Scientist: A lone tryptophan sits in a loop beside a helix on our target, the GrdX protein of Proteiniborus sp. DW1. The binder is a nanobody, numbered sequentially along its chain.

Target: MEKVIITNNPLIKEKFASTYEVELYHKDYLGVLETVRDKIHLGHELLSHPLAGSIKPNETPYRTILISKNKKQLDMKSLTIIESAIETTKKFIANRPTPDWKDIALFDFQTVDLSLIENVLSNLI

Starting nanobody: EVQLVESGGGVVQPGGSLRLSCVASRITVPYATMAWYRQTPGNQRDWLATILRTGMMLYADSVKGRFTVSRDNAKNTVYLQMNSLRPEDTALYYCRDLKYDYWGQGTLVTVSS

In silico complex, binder last:
Amino acid sequence: MEKVIITNNPLIKEKFASTYEVELYHKDYLGVLETVRDKIHLGHELLSHPLAGSIKPNETPYRTILISKNKKQLDMKSLTIIESAIETTKKFIANRPTPDWKDIALFDFQTVDLSLIENVLSNLI
Amino acid sequence: EVQLVESGGGVVQPGGSLRLSCVASRITVPYATMAWYRQTPGNQRDWLATILRTGMMLYADSVKGRFTVSRDNAKNTVYLQMNSLRPEDTALYYCRDLKYDYWGQGTLVTVSS
């Protein structure tokens, strides 16, 4: 199955653009989830979970999500998952906004996001 | 040039424990984001755990609760404590400096009865 990487993390573009189709968006965490929701409405399917269990959605500014390249009928499973993830993210952000991290910490969160998608990619084949 | 040397691998029974060490040269471990990976033959390296410069520790779901990453600033060393080991934990284990993308040569862990 052909794959597209949807991300706001520039490190993902740097590391994977030669191997995968990477769409880099200048949006916050929630904006990435909403972009993926738009893709699902166009017929793309989720290939990875939109939330990571390893880090809370209000702690990190970065998110990377894998979707199908090919469009099909609207996948109700993907839509249910992304809507739940958006609602969860809104609740976490409303409880405690993402801290204004300094550049060193921002790079660290980029590397965490890279590690998470590396595991997703290694497990999908 | 940065060198990362892993040690502490070996043969252990299921349910056993091992502590891996990664000694770094020419970087200061307290100011580095360091990670542990493992690899079985024919597969890509899988991320296991990261210790951030801030001290935050993150784990892959497959090892959460069983593995603990830590560091000893005085020894310029990062550790991976592995408990409740299973046969599927058999792999070559690597440490990685995420900023400079350096890897060690690995230490072999075999979990078998």
């Amino acid at each position: 199955m052909e794959k597209v990487i949807i991300t706001n993390n520039p490190l993902i573009k740097e590391k994977f653009a030669s191997t995968y189709e990477v769409e880099l968006y200048h949006k916050d965490y929630l904006g990435v989830l909403e972009t993926v929701r738009d893709k699902i409405h166009l017929g793309h399917e989720l290939l990875s979970h939109p939330l990571a269990g390893s880090i809370k959605p209000n702690e990190t500014p970065y998110r990377t999500i894998l979707i199908s390249k090919n469009k099909k009928q609207l996948d109700m499973k993907s839509l249910t998952i992304i809507e739940s993830a958006i609602e969860t993210t809104k609740k976490f952000i409303a409880n405690r906004p993402t801290p204004d991290w300094k550049d060193i910490a921002l790079f660290d969160f980029q590397t965490v996001d890279l590690s998470l998608i590396e595991n997703v990619l290694s497990n999908l084949i | 040039e940065v060198q990362l040397v892993e040690s502490g691998g070996g043969v252990v029974q299921p349910g056993g424990s091992l502590r891996l060490s990664c000694v770094a040269s020419r970087i200061t471990v307290p100011y580095a984001t360091m990670a542990w990976y493992r690899q079985t033959p024919g597969n890509q390296r899988d991320w296991l755990a990261t210790i951030l410069r801030t001290g935050m520790m993150l784990y892959a779901d497959s090892v959460k609760g069983r593995f603990t990453v830590s560091r000893d600033n005085a020894k310029n060393t990062v550790y991976l404590q592995m408990n409740s080991l299973r046969p599927e934990d058999t792999a070559l284990y690597y440490c990685r400096d995420l900023k400079y993308d350096y890897w060690g040569q690995g230490t072999l862990v075999t979990v078998s009865s």

Colleague: Every structure and binding effect here is computed, and none is measured.

Scientist: The first mutant is M56→F/L98→Y, in the nanobody's CDR2 and CDR3. The starting design has no reliable placement, so the old contacts are unknown. Does the pair leave predicted binding unchanged?

Colleague: No, predicted binding goes down. The placement stays uncertain, so contacts offer no explanation.

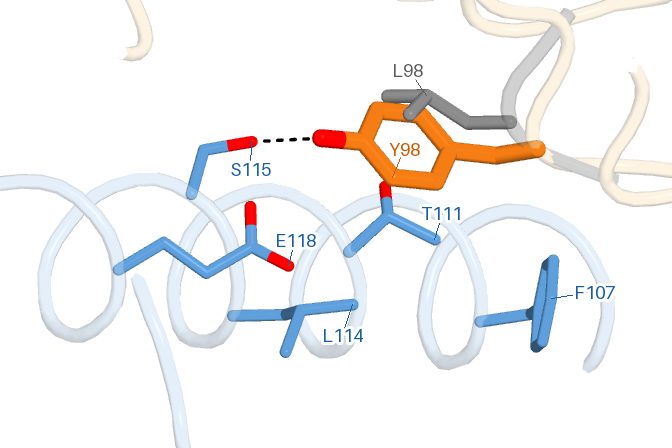
L98→Y near target T111 and S115, with the old side chain gray, the new one orange and target residues blue. Here and below, any dashes link polar atoms that lie close in one sampled model; the text goes by what most predictions agree on, which may be fewer bonds.

Scientist: Is R53→K/L98→V, in the same loops and again with no known contacts, expected to bind less well?

Colleague: Yes, weaker binding is predicted. One charge is kept and one hydrophobic side chain shrinks, but without a trustworthy pose neither can be blamed.

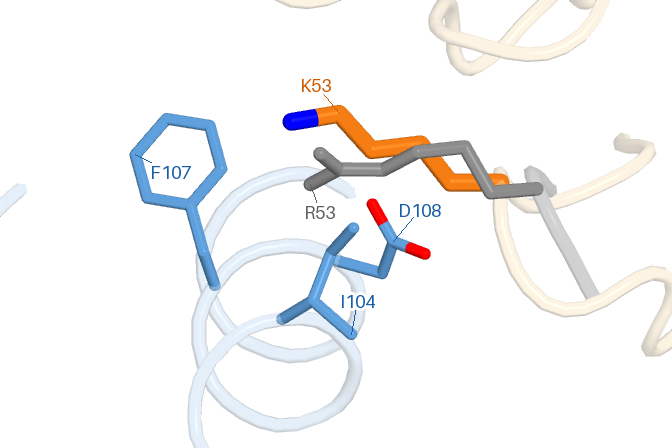
R53→K near target I104, F107 and D108.

Scientist: Verdict on L58→F/R96→N, another CDR2 and CDR3 pair whose contacts are unknown?

Colleague: Neutral, as predicted, and the pose is still unresolved. The starting design remains the incumbent.

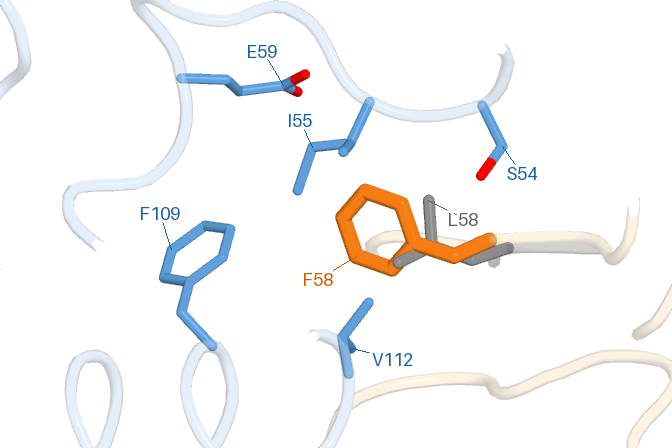
L58→F near target I55, F109 and V112.

Scientist: T54 in CDR2 has no established partner either. Does T54→I leave predicted binding unchanged?

Colleague: No, predicted binding goes up greatly, and this becomes the incumbent. A credible pose appears, with I54 against target W101 and A105. Trading a hydroxyl for more hydrocarbon probably suits that nonpolar patch.

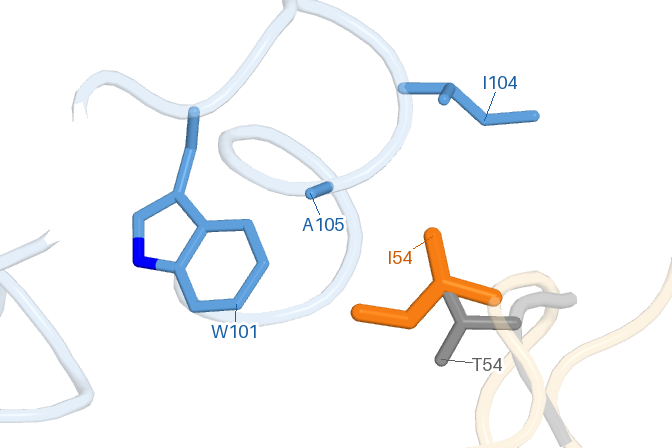
T54→I with target W101, I104 and A105.

Scientist: The nanobody's M56 now rests against target W101 and F109. Would one expect M56→Y to bind less well?

Colleague: Yes, weaker binding is predicted. Tyrosine keeps F109 and touches and hydrogen-bonds to target E59, but loses W101. Flexible methionine may fit the two target rings better.

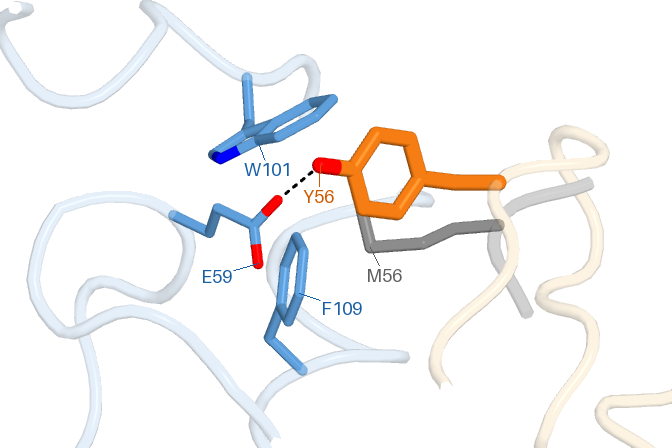
M56→Y with target E59, W101 and F109.

Scientist: L52 in CDR2 contacts target D108, F109 and V112, while the nanobody's D101 in CDR3 has no steady partner. Verdict on L52→R/D101→E?

Colleague: Detrimental in the model, and the pose changes. R52 hydrogen-bonds to the target's H41 backbone and touches L74. E101 meets target Y25 and forms a salt bridge with K27, but lies near the like-charged D38. Arginine may be unwelcome in leucine's largely hydrophobic spot, though the pair can't be separated.

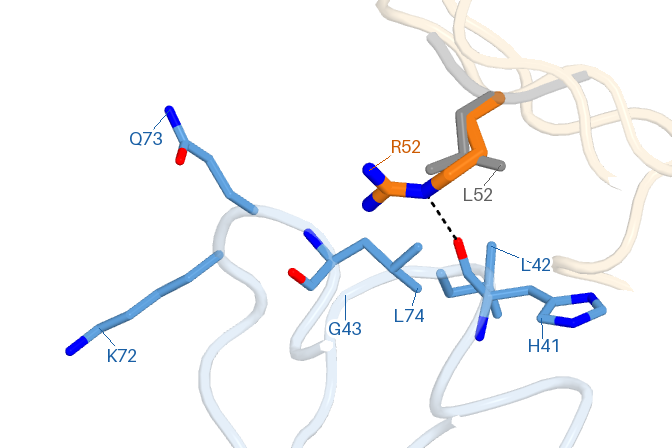
L52→R near target H41 and L74, with the old binder laid onto the new pose.

Scientist: Does L52→S/I54→G leave computed binding unchanged? Between them, the old residues cover target W101, A105, D108, F109 and V112.

Colleague: No, predicted binding drops sharply, and the pose is no longer reliable. Removing both hydrophobic side chains probably strips away the core of the interface.

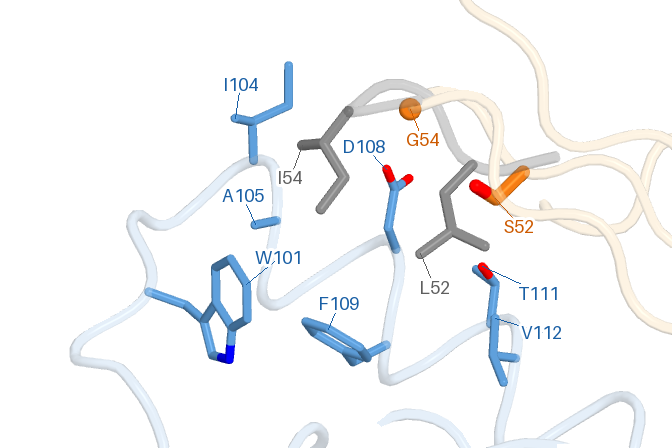
L52→S/I54→G near target W101, A105, F109 and V112.

Scientist: K99 in CDR3 only grazes target T111. Is K99→I predicted to bind less well than the incumbent?

Colleague: No, comparable binding is expected. I99 reaches target F107, while the nanobody's R53 loses a hydrogen bond to the target's I104 backbone. Those may cancel, and the incumbent stays.

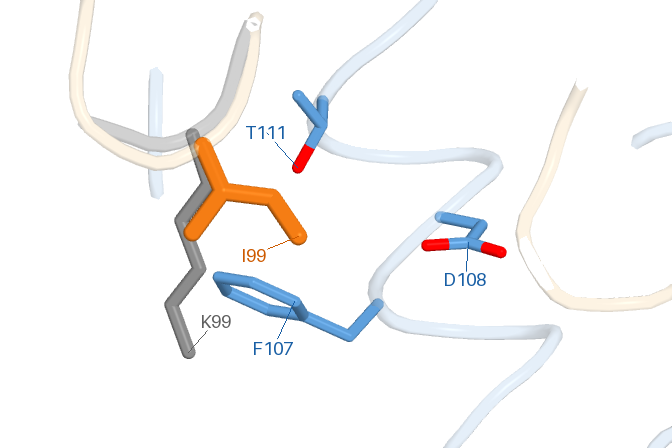
K99→I with target F107, D108 and T111.

Scientist: Verdict on T28→L, at a CDR1 position with no lasting target contact?

Colleague: Neutral by prediction, and it isn't kept. Leucine finds no partner either, so its extra hydrocarbon presumably has nothing to cover.

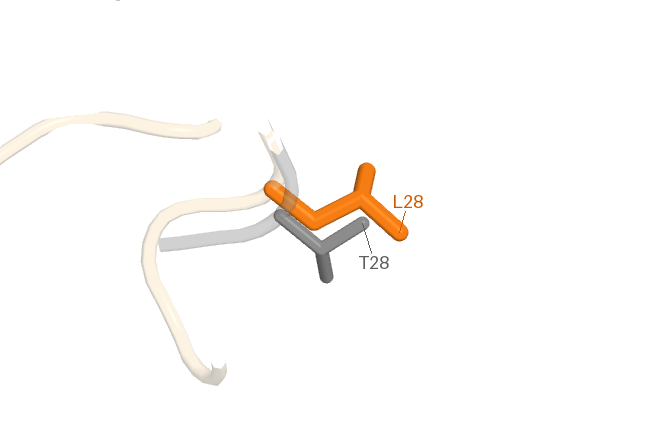
T28→L, with no target residue close enough to draw.

Scientist: T33 in CDR1 hydrogen-bonds to target D108, and M56 lies against target W101 and F109. Does T33→M/M56→Y leave predicted binding unchanged?

Colleague: No, computed binding goes down. M33 touches target D108 and T111 without the hydrogen bond, and Y56 swaps both aromatic contacts for a hydrogen bond to target E59. The tyrosine is unfavorable alone, so methionine's effect is unclear.

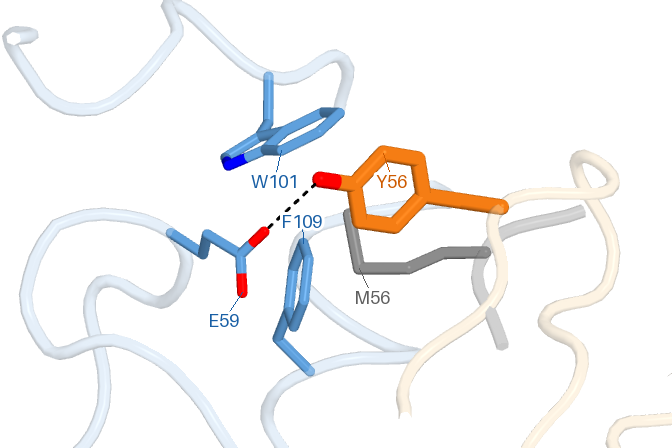
M56→Y with target E59, W101 and F109.

Scientist: Would one expect T33→V/K99→I to bind less well? Again, T33 hydrogen-bonds to target D108, and K99 just brushes target T111.

Colleague: No, better binding is expected, and this is the new incumbent. V33 sits against D108, and I99 still only brushes T111. The nanobody's framework W47 gains packing and a backbone hydrogen bond with target N119, while R53 loses its bond to the target's I104 backbone. Since K99→I alone is neutral, valine probably matters, perhaps together with isoleucine. It keeps threonine's shape, and the hydroxyl seems dispensable.

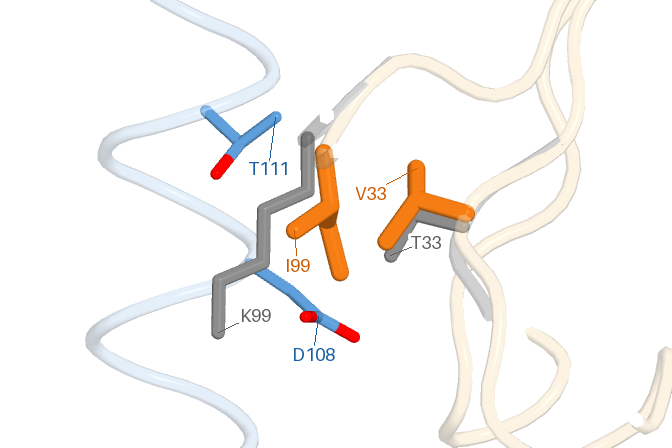
T33→V/K99→I with target D108 and T111.

Scientist: Verdict on M56→Y in this background, where methionine still touches target W101 and F109?

Colleague: Detrimental, the prediction says, although tyrosine keeps both contacts this time. The nanobody's Q44, L58 and L98 gain target N123, F109 and V112 respectively, but W47 loses target N119 and L52 loses V112. The rigid ring may shift how the nanobody sits.

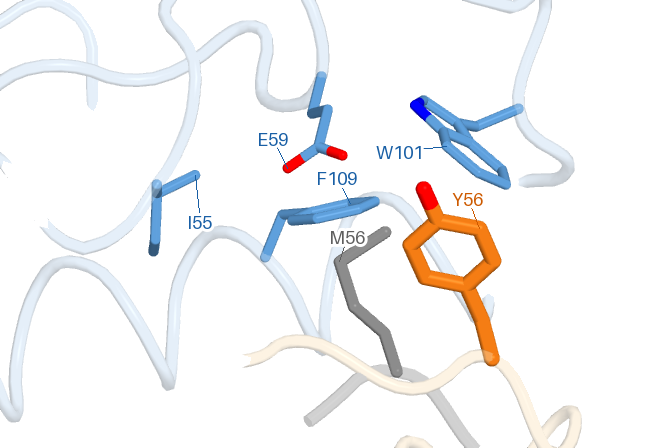
M56→Y with target I55, E59, W101 and F109.

Scientist: T50 in CDR2 skims target V112, and L98 lies against target T111 and S115. Does T50→V/L98→M leave modelled binding unchanged?

Colleague: No, modelled binding goes down. Both new residues contact V112, and the nanobody's Y37 hydrogen-bonds to S115. However, position 98 leaves its old partners, L52 loses V112, and W47 loses target N119. Crowding around V112 is a plausible cause, but neither replacement is isolated.

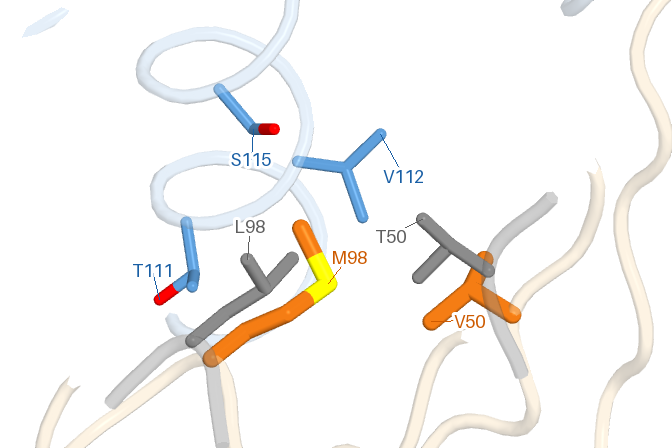
T50→V/L98→M with target T111, V112 and S115.

Scientist: I54 sits against target W101 and A105. Is I54→L expected to bind less well?

Colleague: No, similar binding is predicted. Leucine contacts target I104 instead, so a similarly sized aliphatic side chain seems able to use a neighboring part of the patch. The incumbent keeps isoleucine.

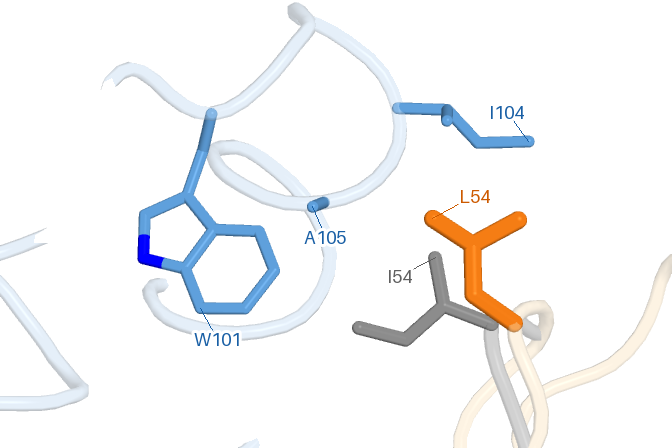
I54→L with target W101, I104 and A105.

Scientist: Y31 in CDR1 has no steady partner, and I99 grazes target T111. Verdict on Y31→D/I99→R?

Colleague: Beneficial as computed, and it becomes the incumbent. D31 has no steady partner either, R99 only skims target D108 and T111, and the nanobody's W47 loses its packing against target N119. Arginine near an aspartate might help electrostatically, but the contacts don't explain the gain or assign it to either replacement.

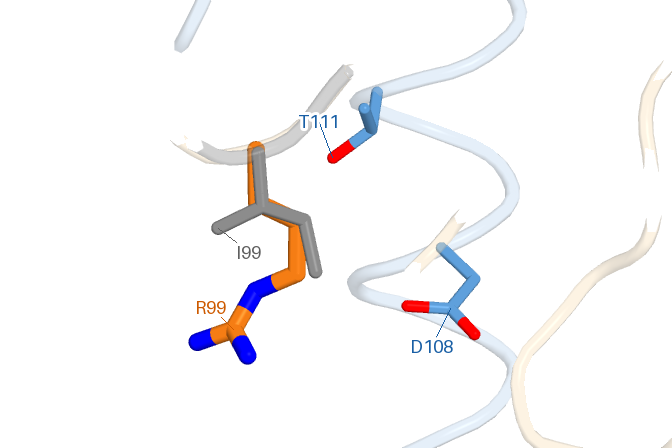
I99→R with target D108 and T111.

Scientist: I54 still touches target W101 and A105. Does I54→Y leave computed binding unchanged?

Colleague: No, predicted binding falls steeply. Tyrosine touches the same two residues, so the contacts alone don't explain it. Its bulk and hydroxyl may fit poorly where isoleucine and leucine are accommodated.

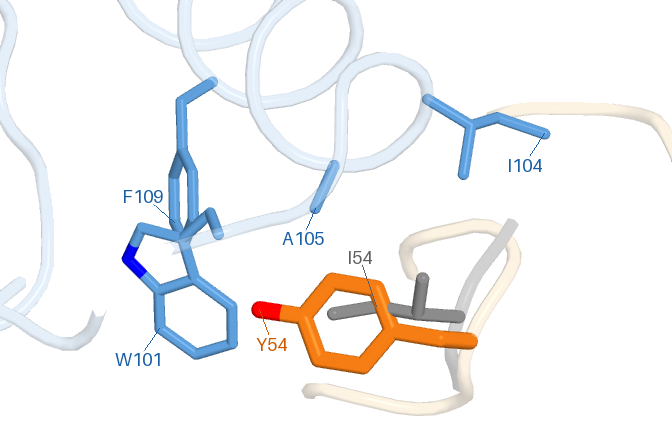
I54→Y with target W101, I104, A105 and F109.

Scientist: Which design comes out best overall?

Colleague: The one carrying Y31→D/T33→V/T54→I/K99→R. It has a confidently modelled interface and is predicted to bind far better than the start.

Its sequence is: EVQLVESGGGVVQPGGSLRLSCVASRITVPDAVMAWYRQTPGNQRDWLATILRIGMMLYADSVKGRFTVSRDNAKNTVYLQMNSLRPEDTALYYCRDLRYDYWGQGTLVTVSS

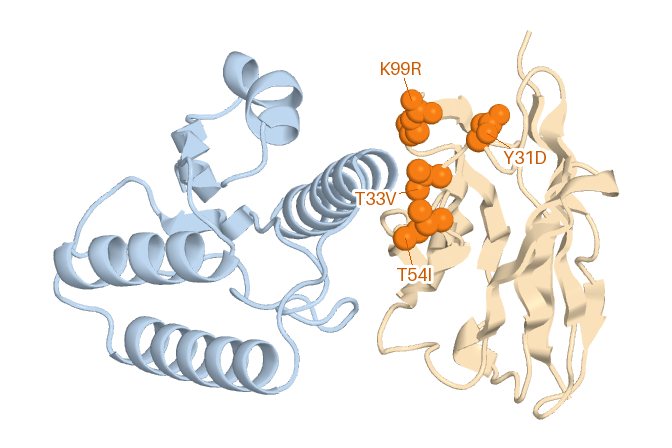
The final complex, with the target pale blue, the binder pale orange and the side chains that differ from the start as orange spheres.

Scientist: So what does this target want from a binder?

Colleague: The predictions favor a hydrophobic CDR2 covering the target's tryptophan and adjoining helix. That means isoleucine or leucine at binder position 54, by target W101, I104 and A105. It also means flexible M56 against target W101 and F109, L52 against D108, F109 and V112, and L58 against I55 and V112.

Around that core, the binder's R53 and R96 form salt bridges with target D108 and E118. Compact V33 meets target D108, and L98 covers target T111 and S115. From the framework, W47 touches target S54 and L116, Q44 touches S122, and K64 hydrogen-bonds to the G53 backbone. Few of these roles are tested individually, and the binder's D31 and R99 are favored only as a pair.

The predictions argue against tyrosine at binder positions 54 and 56, and against shrinking 52 and 54 together. More tentatively, they disfavor arginine at 52 and giving up leucine at 98, since those replacements only appear alongside others.